Designing a minibinder against a secreted Micromonosporaceae protein

The chemical problem at this site is a mixed surface. The target, a secreted protein or lipoprotein from Micromonosporaceae (possibly one domain of it), presents helices, strands and loops where greasy side chains lie among polar and charged ones. A binder has to cover the former without burying the latter unpartnered.

Target sequence: MRPPDRPPAPAPADRATDERAAEKAALDAYSGYLDASRTAGGRGDPHAPELSRFLADPLLTRVRMAILQAKEHGAMRTGTLKSDPSVTAVSLDSVPATVDIQDCLDATGYRLVYVKDRRVVPGSGGKRYLATATATRYADGRWRISTGAAHQDQPC

Starting binder: MKKILKAIKIALKNMPPDNPEDDEKFLELRKEFDEIISSSGSDSEELKKLRDEFFLLFAKYYPAI

In silico complex, binder last:
């Protein structure tokens, strides 16, 4: 018996494969985050189970608060979002592992309306702007969007 | 009452909406606003208008996503 049982370092091709898998998982989580936020917001449900499937704190709390605020004032988000995201960084050696995402998010058709009469809430009209997000890998093996930023002063 | 709403407006205009720390500050301001409204008693027309103004500030400065 026996040398130490330390496994060899992964080959460079294995790292590239791992990074591509992380990029895909992160972009899938980002798509799920946008869809979950839109559908939960459209029915005024801040605790929709799909939210916690794709979002994590602090972003999860922020999205839940936004849905709750709208619901409390008889309003809801409605309309369309057009997303075109790309990965800007992959950090598999960090703890936890993360992937950074950039998106020229077109929210021009996405607005807050009063449920009673469908009138647009003043100032809530959407824009086309730079959005950034971080996907984080959690202990259960799932990637969730944990932070996000709407750079509404940076049109794209 | 109007002083707290003005303070919220100034804070929201000066906070980047894309910082997790700003989410915490927003929740703190909302909590403080709700406490002041609750301690005032009944829902007067003035308090109703202040709640509506808070919501309009929220809708304007807090991103949809």
């Amino acid at each position: 018996m026996r040398p130490p049982d330390r496994p060899p370092a992964p080959a460079p091709a294995d790292r590239a494969t791992d990074e591509r898998a992380a990029e895909k998982a992160a972009l899938d989580a980002y798509s799920g985050y946008l869809d979950a936020s839109r559908t939960a917001g459209g029915r005024g449900d801040p605790h929709a189970p799909e939210l916690s499937r794709f979002l994590a704190d602090p972003l999860l709390t922020r999205v839940r608060m936004a849905i709750l605020q709208a619901k409390e004032h008889g309003a809801m988000r409605t309309g369309t979002l057009k997303s075109d995201p790309s990965v800007t960084a992959v950090s598999l050696d960090s703890v936890p592992a993360t992937v950074d995402i950039q998106d020229c998010l077109d929210a021009t058709g996405y607005r807050l309306v009063y449920v009673k009469d469908r009138r647009v809430v003043p100032g809530s009209g959407g824009k086309r702007y730079l959005a950034t997000a971080t996907a984080t890998r959690y202990a259960d093996g799932r990637w969730r969007i944990s932070t996000g930023a709407a750079h509404q002063d940076q049109p794209c | 009452m109007k002083k707290i709403l003005k303070a919220i407006k100034i804070a929201l205009k000066n906070m980047p909406p894309d910082n997790p720390e700003d989410d915490e500050k927003f929740l703190e301001l909302r909590k403080e606003f709700d406490e002041i409204i609750s301690s005032s008693g009944s829902d007067s027309e003035e308090l109703k208008k202040l709640r509506d103004e808070f919501f309009l500030l929220f809708a304007k400065y807090y991103p949809a996503i």

All structures and outcomes here are computed, with effects judged by a predicted interface score and none confirmed by experiment. Every swap is in the 65-residue binder, and each mutant is compared with the parent, the best design up to that point.

1. The first mutant combines p.Asn19Glu, at a loop position with no steady contact, and p.Ile65Phe, at the C-terminus, where isoleucine rests against the target's Tyr33, Leu34, Leu81 and Leu105. It is inferior by the score, and the model cannot place it reliably. The ring may crowd that hydrophobic patch in this pose, but the added charge could equally be responsible.

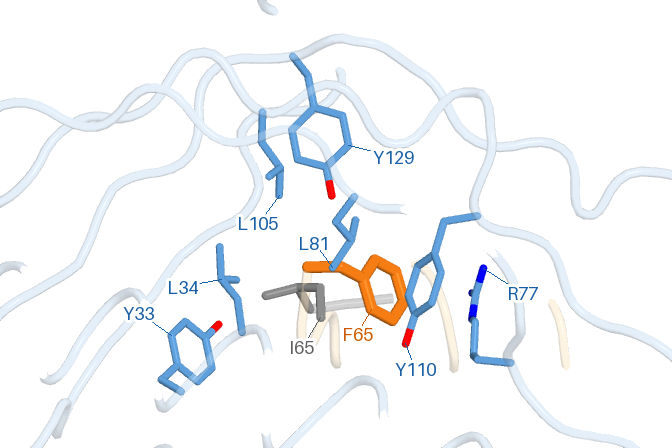
The p.Ile65Phe swap near target Tyr33, Leu34, Leu81 and Leu105, with the old side chain gray, the new one orange and target residues blue. These views use one predicted model apiece and draw its polar contacts as dashes; the text goes by what most predictions agree on, which may be fewer bonds.

2. The swap p.Phe58Leu shrinks a helix 3 residue lying against the target's Ala66 and Gln69. It is predicted to diminish binding, and no dependable pose emerges. In this parent, leucine presumably covers too little of the target's helix to replace the ring.

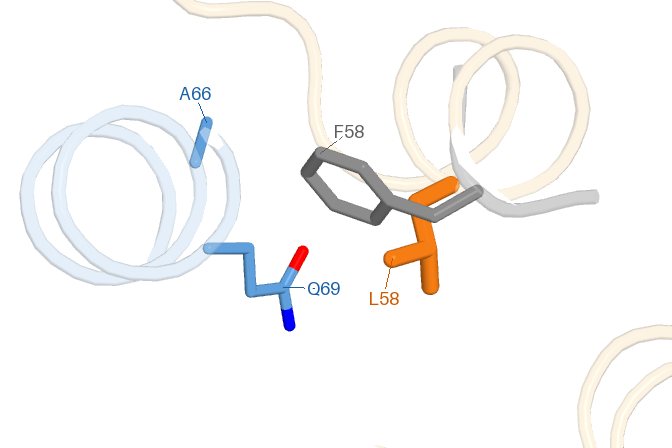
The p.Phe58Leu swap beside target Ala66 and Gln69.

3. In the binder's tail, p.Tyr62Met replaces a ring that leans on the target's Arg62. The modelled interaction is about unchanged, so the parent stays. Methionine keeps that contact, and binder Tyr61 gains a backbone hydrogen bond to target Gln152. A flexible nonpolar chain apparently serves as well as a ring against this arginine.

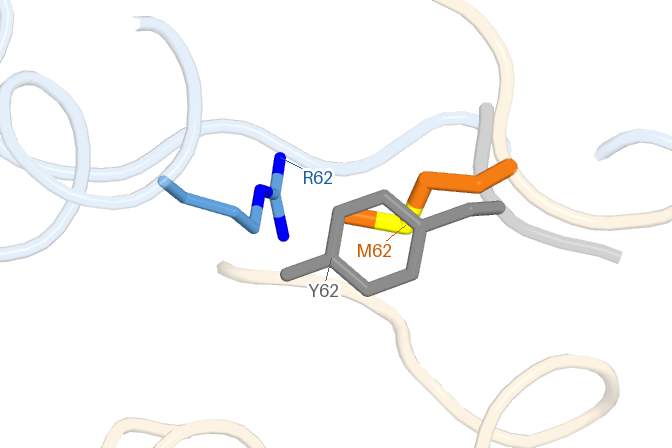
The p.Tyr62Met swap next to target Arg62.

4. Here p.Arg30His accompanies p.Leu56Ser. The helix 2 arginine packs against and hydrogen-bonds to target Gln69 and forms a salt bridge with Glu72, while the helix 3 leucine touches target Pro122. The pair is computed to be unfavorable, leaving the binder's placement uncertain. Both side chains get shorter, and neither can be blamed separately.

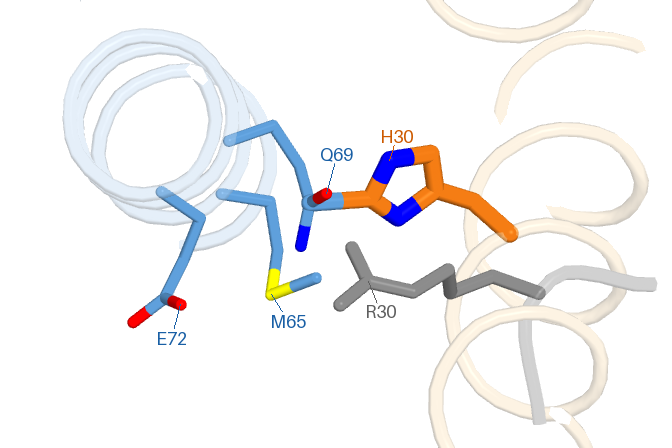
The p.Arg30His swap near target Met65, Gln69 and Glu72.

5. Two helix 2 residues change through p.Phe26Ser and p.Arg30Ser. The phenylalanine only grazes target Gln69, and the arginine engages target Gln69 and Glu72. By the score this is a tie, and the parent is kept. Neither serine makes a lasting contact, but the binder shifts, bringing its Ile8, Met15 and Arg51 onto target Gln69, Ala150 and His73, respectively. The salt bridge thus seems dispensable when other contacts can compensate.

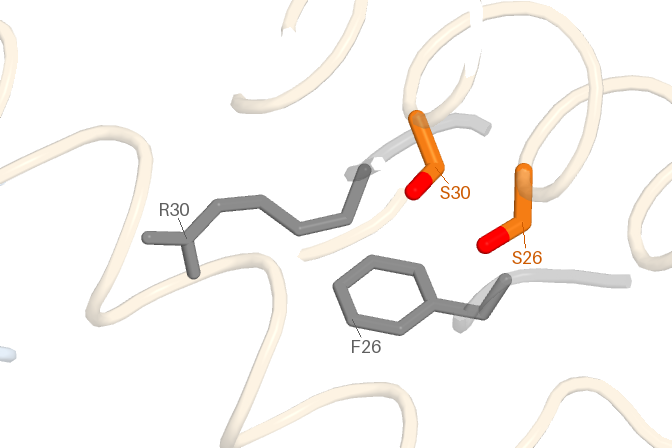
The p.Arg30Ser and p.Phe26Ser swaps, with the old binder overlaid on the new pose and no target residue near enough to draw.

6. This mutant carries p.Phe55His and p.Leu56Met in helix 3. The phenylalanine sits among the target's Ala70, His73, Ala75, Leu112 and Val121, and the leucine meets target Pro122. The modelled interaction gets weaker, with no trustworthy pose. A polar imidazole in a largely nonpolar pocket is the likelier cause, though the methionine is not tested alone.

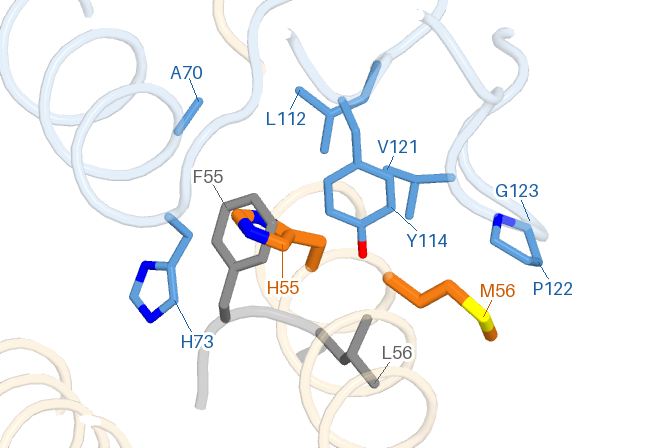
The p.Phe55His and p.Leu56Met swaps near target Ala70, His73, Leu112, Val121 and Pro122.

7. The swaps p.Leu27Gln and p.Leu56Glu put polar groups in place of leucines that touch target Met65 and Pro122, respectively. Predicted binding stays roughly level, and neither is adopted. Glutamine loses its contact, whereas glutamate still lies against the proline. Its methylenes probably supply the packing while the charge stays in water.

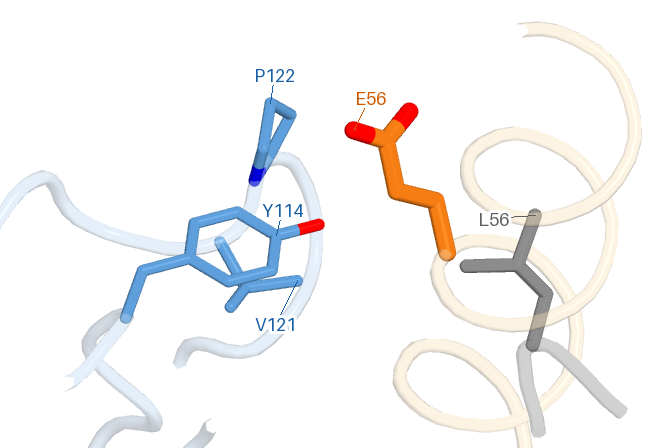
The p.Leu56Glu swap near target Tyr114, Val121 and Pro122.

8. Next come p.Arg30Tyr, p.Phe55Met and p.Lys60Arg. The arginine pairs with target Gln69 and Glu72, the phenylalanine occupies the pocket by target Leu112 and Val121, and the lysine brushes target Gly123. The mutant is superior by the score and becomes the parent. In a shifted pose, binder Tyr30 hydrogen-bonds to target His73, and binder Met55 nestles among target His73, Leu112, Tyr114 and Val121. Binder Arg60 has no regular partner, while binder Arg51 and Asp52 pick up contacts with target Tyr114. Flexible methionine may let helix 3 settle differently, but credit belongs to the set.

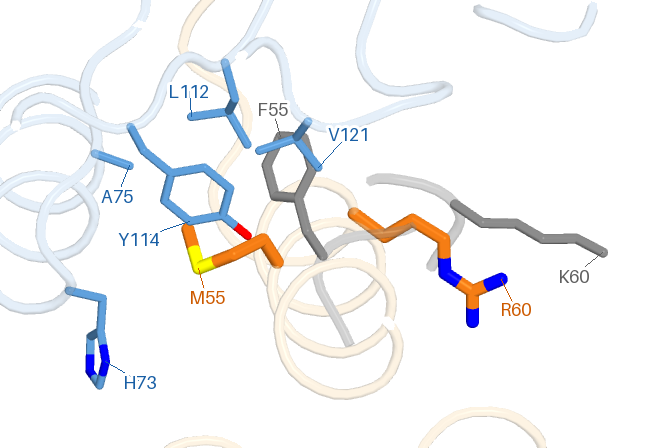
The p.Phe55Met and p.Lys60Arg swaps, with the old binder overlaid on the new pose and target His73, Ala75, Leu112, Tyr114 and Val121 drawn.

9. In helix 3, p.Asp52Leu joins p.Phe58Asn. The aspartate hydrogen-bonds to target Tyr114, pairs with Arg119 and touches Pro122, while the ring now covers target Gln69 and Ala70. Together they are predicted to diminish binding sharply, and no reliable complex forms. Both plausibly mismatch their surroundings, since leucine cannot make the polar bonds and asparagine offers little nonpolar surface.

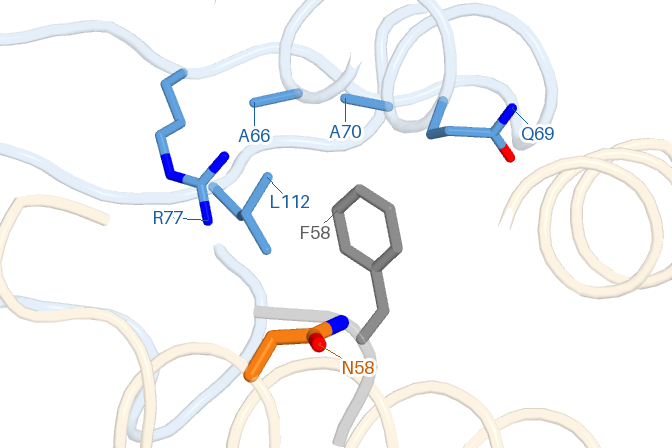
The p.Phe58Asn swap, overlaid on the earlier pose near target Ala66, Gln69, Ala70, Arg77 and Leu112.

10. The swaps are p.Asp34Glu, p.Arg51His and p.Met55Asn. The helix 2 aspartate hydrogen-bonds to target His73, the arginine reaches that residue's backbone and lies on target Tyr114, and the methionine fills the adjoining pocket. The result is computed to be strongly unfavorable, without a settled pose. An amide in the greasy pocket is a natural suspect, although both contacts with the histidine are altered too.

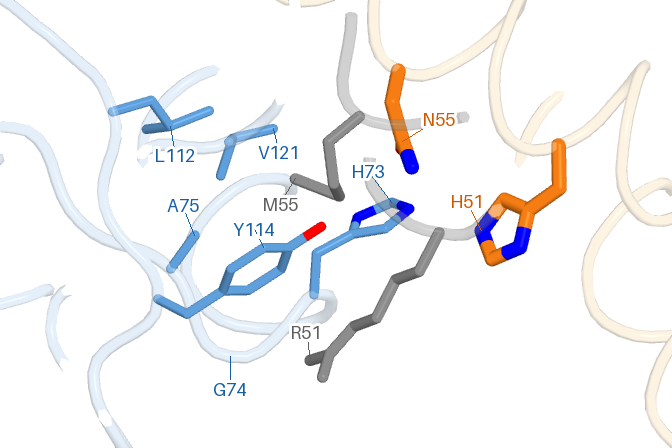
The p.Met55Asn and p.Arg51His swaps near target His73, Ala75, Leu112, Tyr114 and Val121.

11. With p.Met55Leu and p.Ala59Gly, the pocket residue changes along with an alanine that just reaches target Arg77 and Leu112. This mutant is inferior by the score and cannot be positioned with confidence. Hydrophobicity alone may not suffice, since branched leucine fills space differently from methionine or phenylalanine. Glycine could also loosen helix 3.

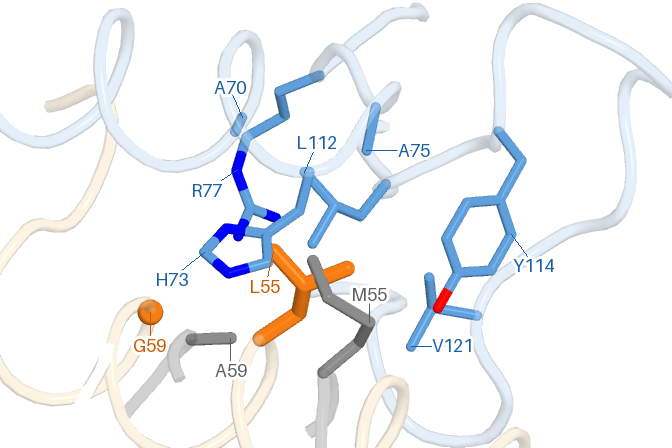
The p.Met55Leu and p.Ala59Gly swaps near target Ala75, Arg77, Leu112, Tyr114 and Val121.

12. The tail receives p.Tyr62His and p.Ile65Leu. The tyrosine lies along target Met65, Ala66 and Gln69, with a backbone hydrogen bond to target Arg77. The isoleucine touches target Leu34 and Leu81, with a backbone hydrogen bond to target Arg62. The effect is computed to be neutral, and the parent stands. Histidine retains the link to Arg77 and hydrogen-bonds to Gln69, while leucine meets target Tyr33 and Leu81. This looks like an even exchange of contacts.

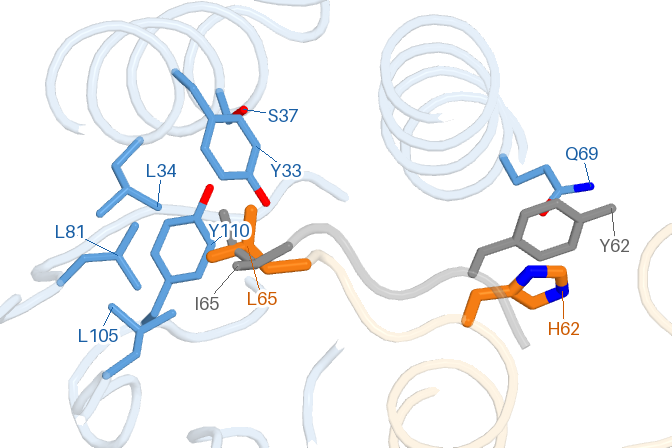
The p.Ile65Leu and p.Tyr62His swaps near target Tyr33, Leu34, Gln69 and Leu81.

13. This mutant has p.Tyr30Glu, p.Asp52Glu and p.Ala59Ser. The tyrosine engages target His73, the aspartate links target Tyr114 and Arg119, and the alanine skims target Arg77 and Leu112. The modelled interaction gets much weaker, and the pose is unresolved. Keeping the charge at binder position 52 does not protect this combination. The extra methylene may misplace the carboxylate, or the other swaps may do the damage.

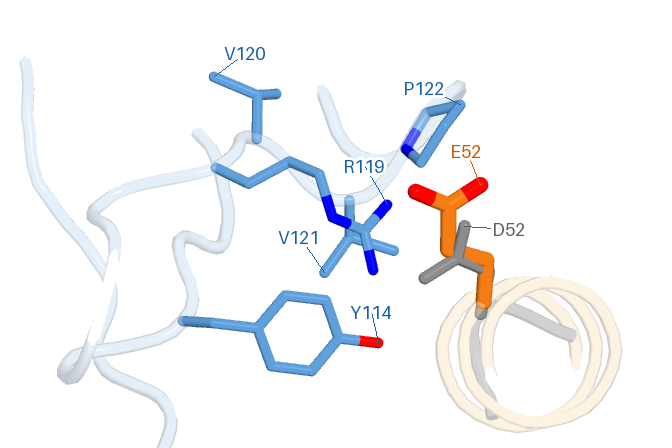
The p.Asp52Glu swap, overlaid on the earlier pose near target Tyr114, Arg119, Val121 and Pro122.

14. Now p.Asp34His, p.Tyr62Arg and p.Ala64Met are tried. The aspartate bonds to target His73, the tyrosine covers target Met65, Ala66 and Gln69, and the tail alanine touches target Arg77. They are predicted to diminish binding, and no convincing pose results. Removing an acid and adding a cation near the target's Arg62 and Arg77 may be electrostatically costly, though no swap is isolated.

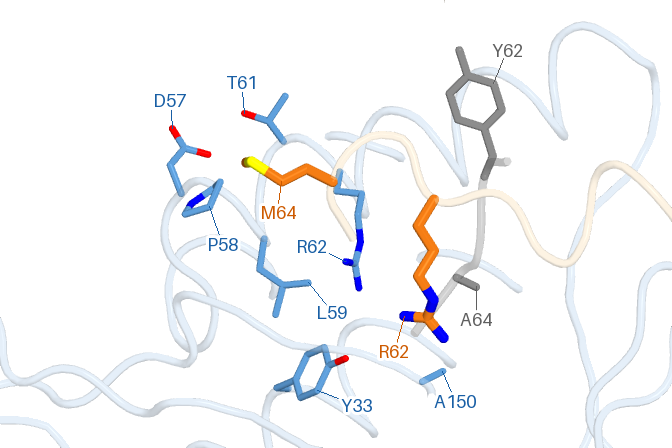
The p.Tyr62Arg and p.Ala64Met swaps, overlaid on the earlier pose near target Tyr33, Leu59, Arg62 and Ala150.

15. The lone swap p.Ile4Lys changes a helix 1 residue with no steady target contact. It is computed to be favorable and is carried forward. Lysine also stays clear of the target, and binder Arg51 loses its hydrogen bond to the backbone of target His73. The contacts do not explain the gain.

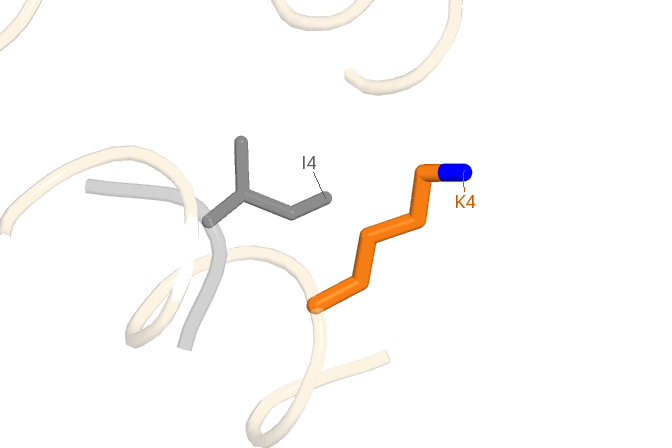
The p.Ile4Lys swap, with the old binder overlaid on the new pose and no target residue near enough to draw.

16. The swap p.Phe58Leu returns, now with p.Ala64Asp. In this parent the ring contacts target Gln69, Ala70 and Leu112, and the alanine touches target Arg77. The modelled interaction gets stronger, giving a new parent. Leucine keeps Gln69 and Ala70, while aspartate forms a salt bridge with Arg77 and rests on target Tyr110. Binder Asp18 also gains a hydrogen bond to the backbone of target Ala150. The charge pair is an attractive explanation, but leucine, unfavorable alone in mutant 2, might also suit the altered pose.

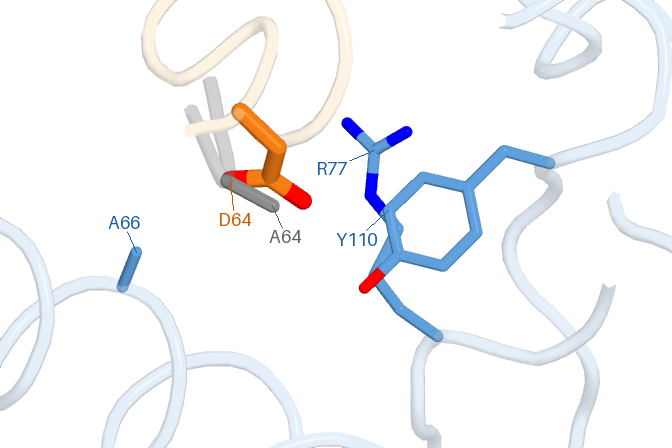
The p.Ala64Asp swap near target Ala66, Arg77 and Tyr110.

17. Here p.Tyr61His is paired with p.Ile65Phe. The tyrosine, at the end of helix 3, makes slight contact with target Arg62, and the isoleucine now only brushes target Tyr33, Leu34 and Tyr110. The pair is predicted to boost binding, and both are kept. Histidine makes a backbone hydrogen bond to target Arg62. Phenylalanine packs against target Tyr33 and Ala66 and forms a backbone hydrogen bond to target Arg77. The ring may fill room that the loosely seated isoleucine leaves, although mutant 1 also differs in its companion swap.

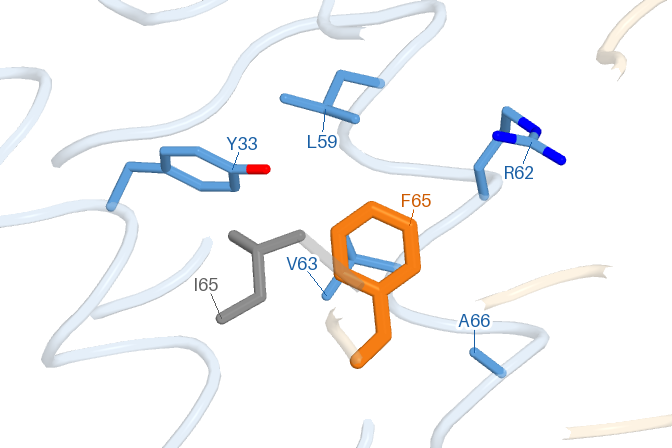
The p.Ile65Phe swap, with the old binder overlaid on the new pose near target Tyr33, Leu59, Arg62, Val63 and Ala66.

18. This mutant combines p.Ala7Ile, p.Asn19Glu and p.Pro63His. The helix 1 alanine has no steady contact, the asparagine grazes target Arg62, and the tail proline sits on target Ala150. It is far inferior by the score, so the parent remains. Neither the isoleucine nor the glutamate engages the target. The pose shifts and histidine hydrogen-bonds to target Arg62, while binder Pro20 and Asp23 lose their packing and salt bridge with that arginine. Binder Asp18 also loses its bond to target Ala150. Replacing the rigid proline may disturb this network, but p.Asn19Glu, shared with mutant 1, is also suspect.

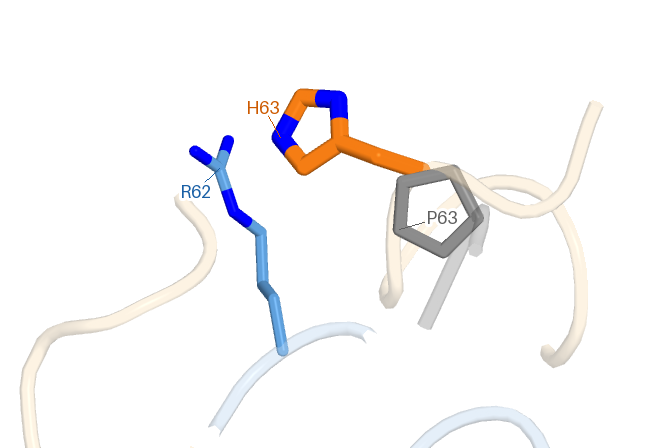
The p.Pro63His swap beside target Arg62, with the old binder overlaid on the new pose.

The best design overall is mutant 17, far superior to the start by the score and with a confidently predicted interface. It carries p.Ile4Lys, p.Arg30Tyr, p.Phe55Met, p.Phe58Leu, p.Lys60Arg, p.Tyr61His, p.Ala64Asp and p.Ile65Phe.

Final binder: MKKKLKAIKIALKNMPPDNPEDDEKFLELYKEFDEIISSSGSDSEELKKLRDEFMLLLARHYPDF

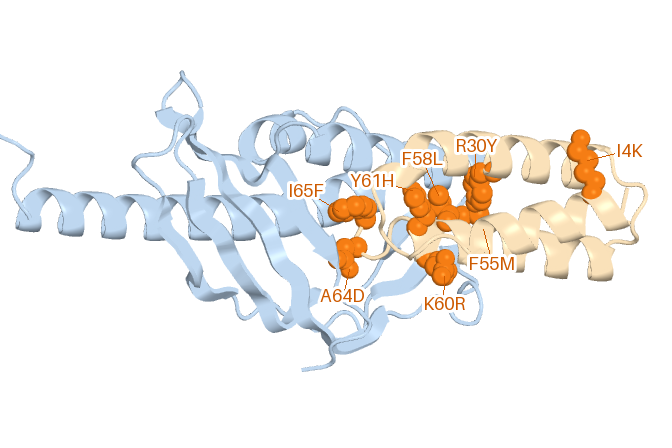
The final complex, with the target pale blue, the binder pale orange and side chains that differ from the start as orange spheres.

The predictions favor a nonpolar core on helix 3. Binder Met55 fills the pocket of target Ala75, Leu112, Tyr114 and Val121, and binder Leu58 covers target Gln69 and Ala70. At the tail, they favor proline at binder position 63 against target Ala150, and phenylalanine at 65 against target Tyr33. The choices at 58 and 65 are favorable only in a later parent and with companion swaps. Binder position 62 accepts tyrosine, methionine or histidine, and position 56 tolerates glutamate in the starting design.

Around that core, the models favor acids facing the target's arginines. Binder Asp52 pairs with target Arg119 and hydrogen-bonds to Tyr114, while binder Asp18 and Asp23 pair with target Arg62. Binder Asp34 stays against target His73. Binder Tyr30 and Asp64 arrive in favorable mutants, but their contacts do not persist in the final model, so their roles are less certain.

The predictions argue against polar residues or leucine at binder position 55, replacing binder Asp52 or Asp34, glutamate at 19, arginine at 62 and losing the proline at 63. Each of these is tried only alongside other swaps, so each remains a tentative warning.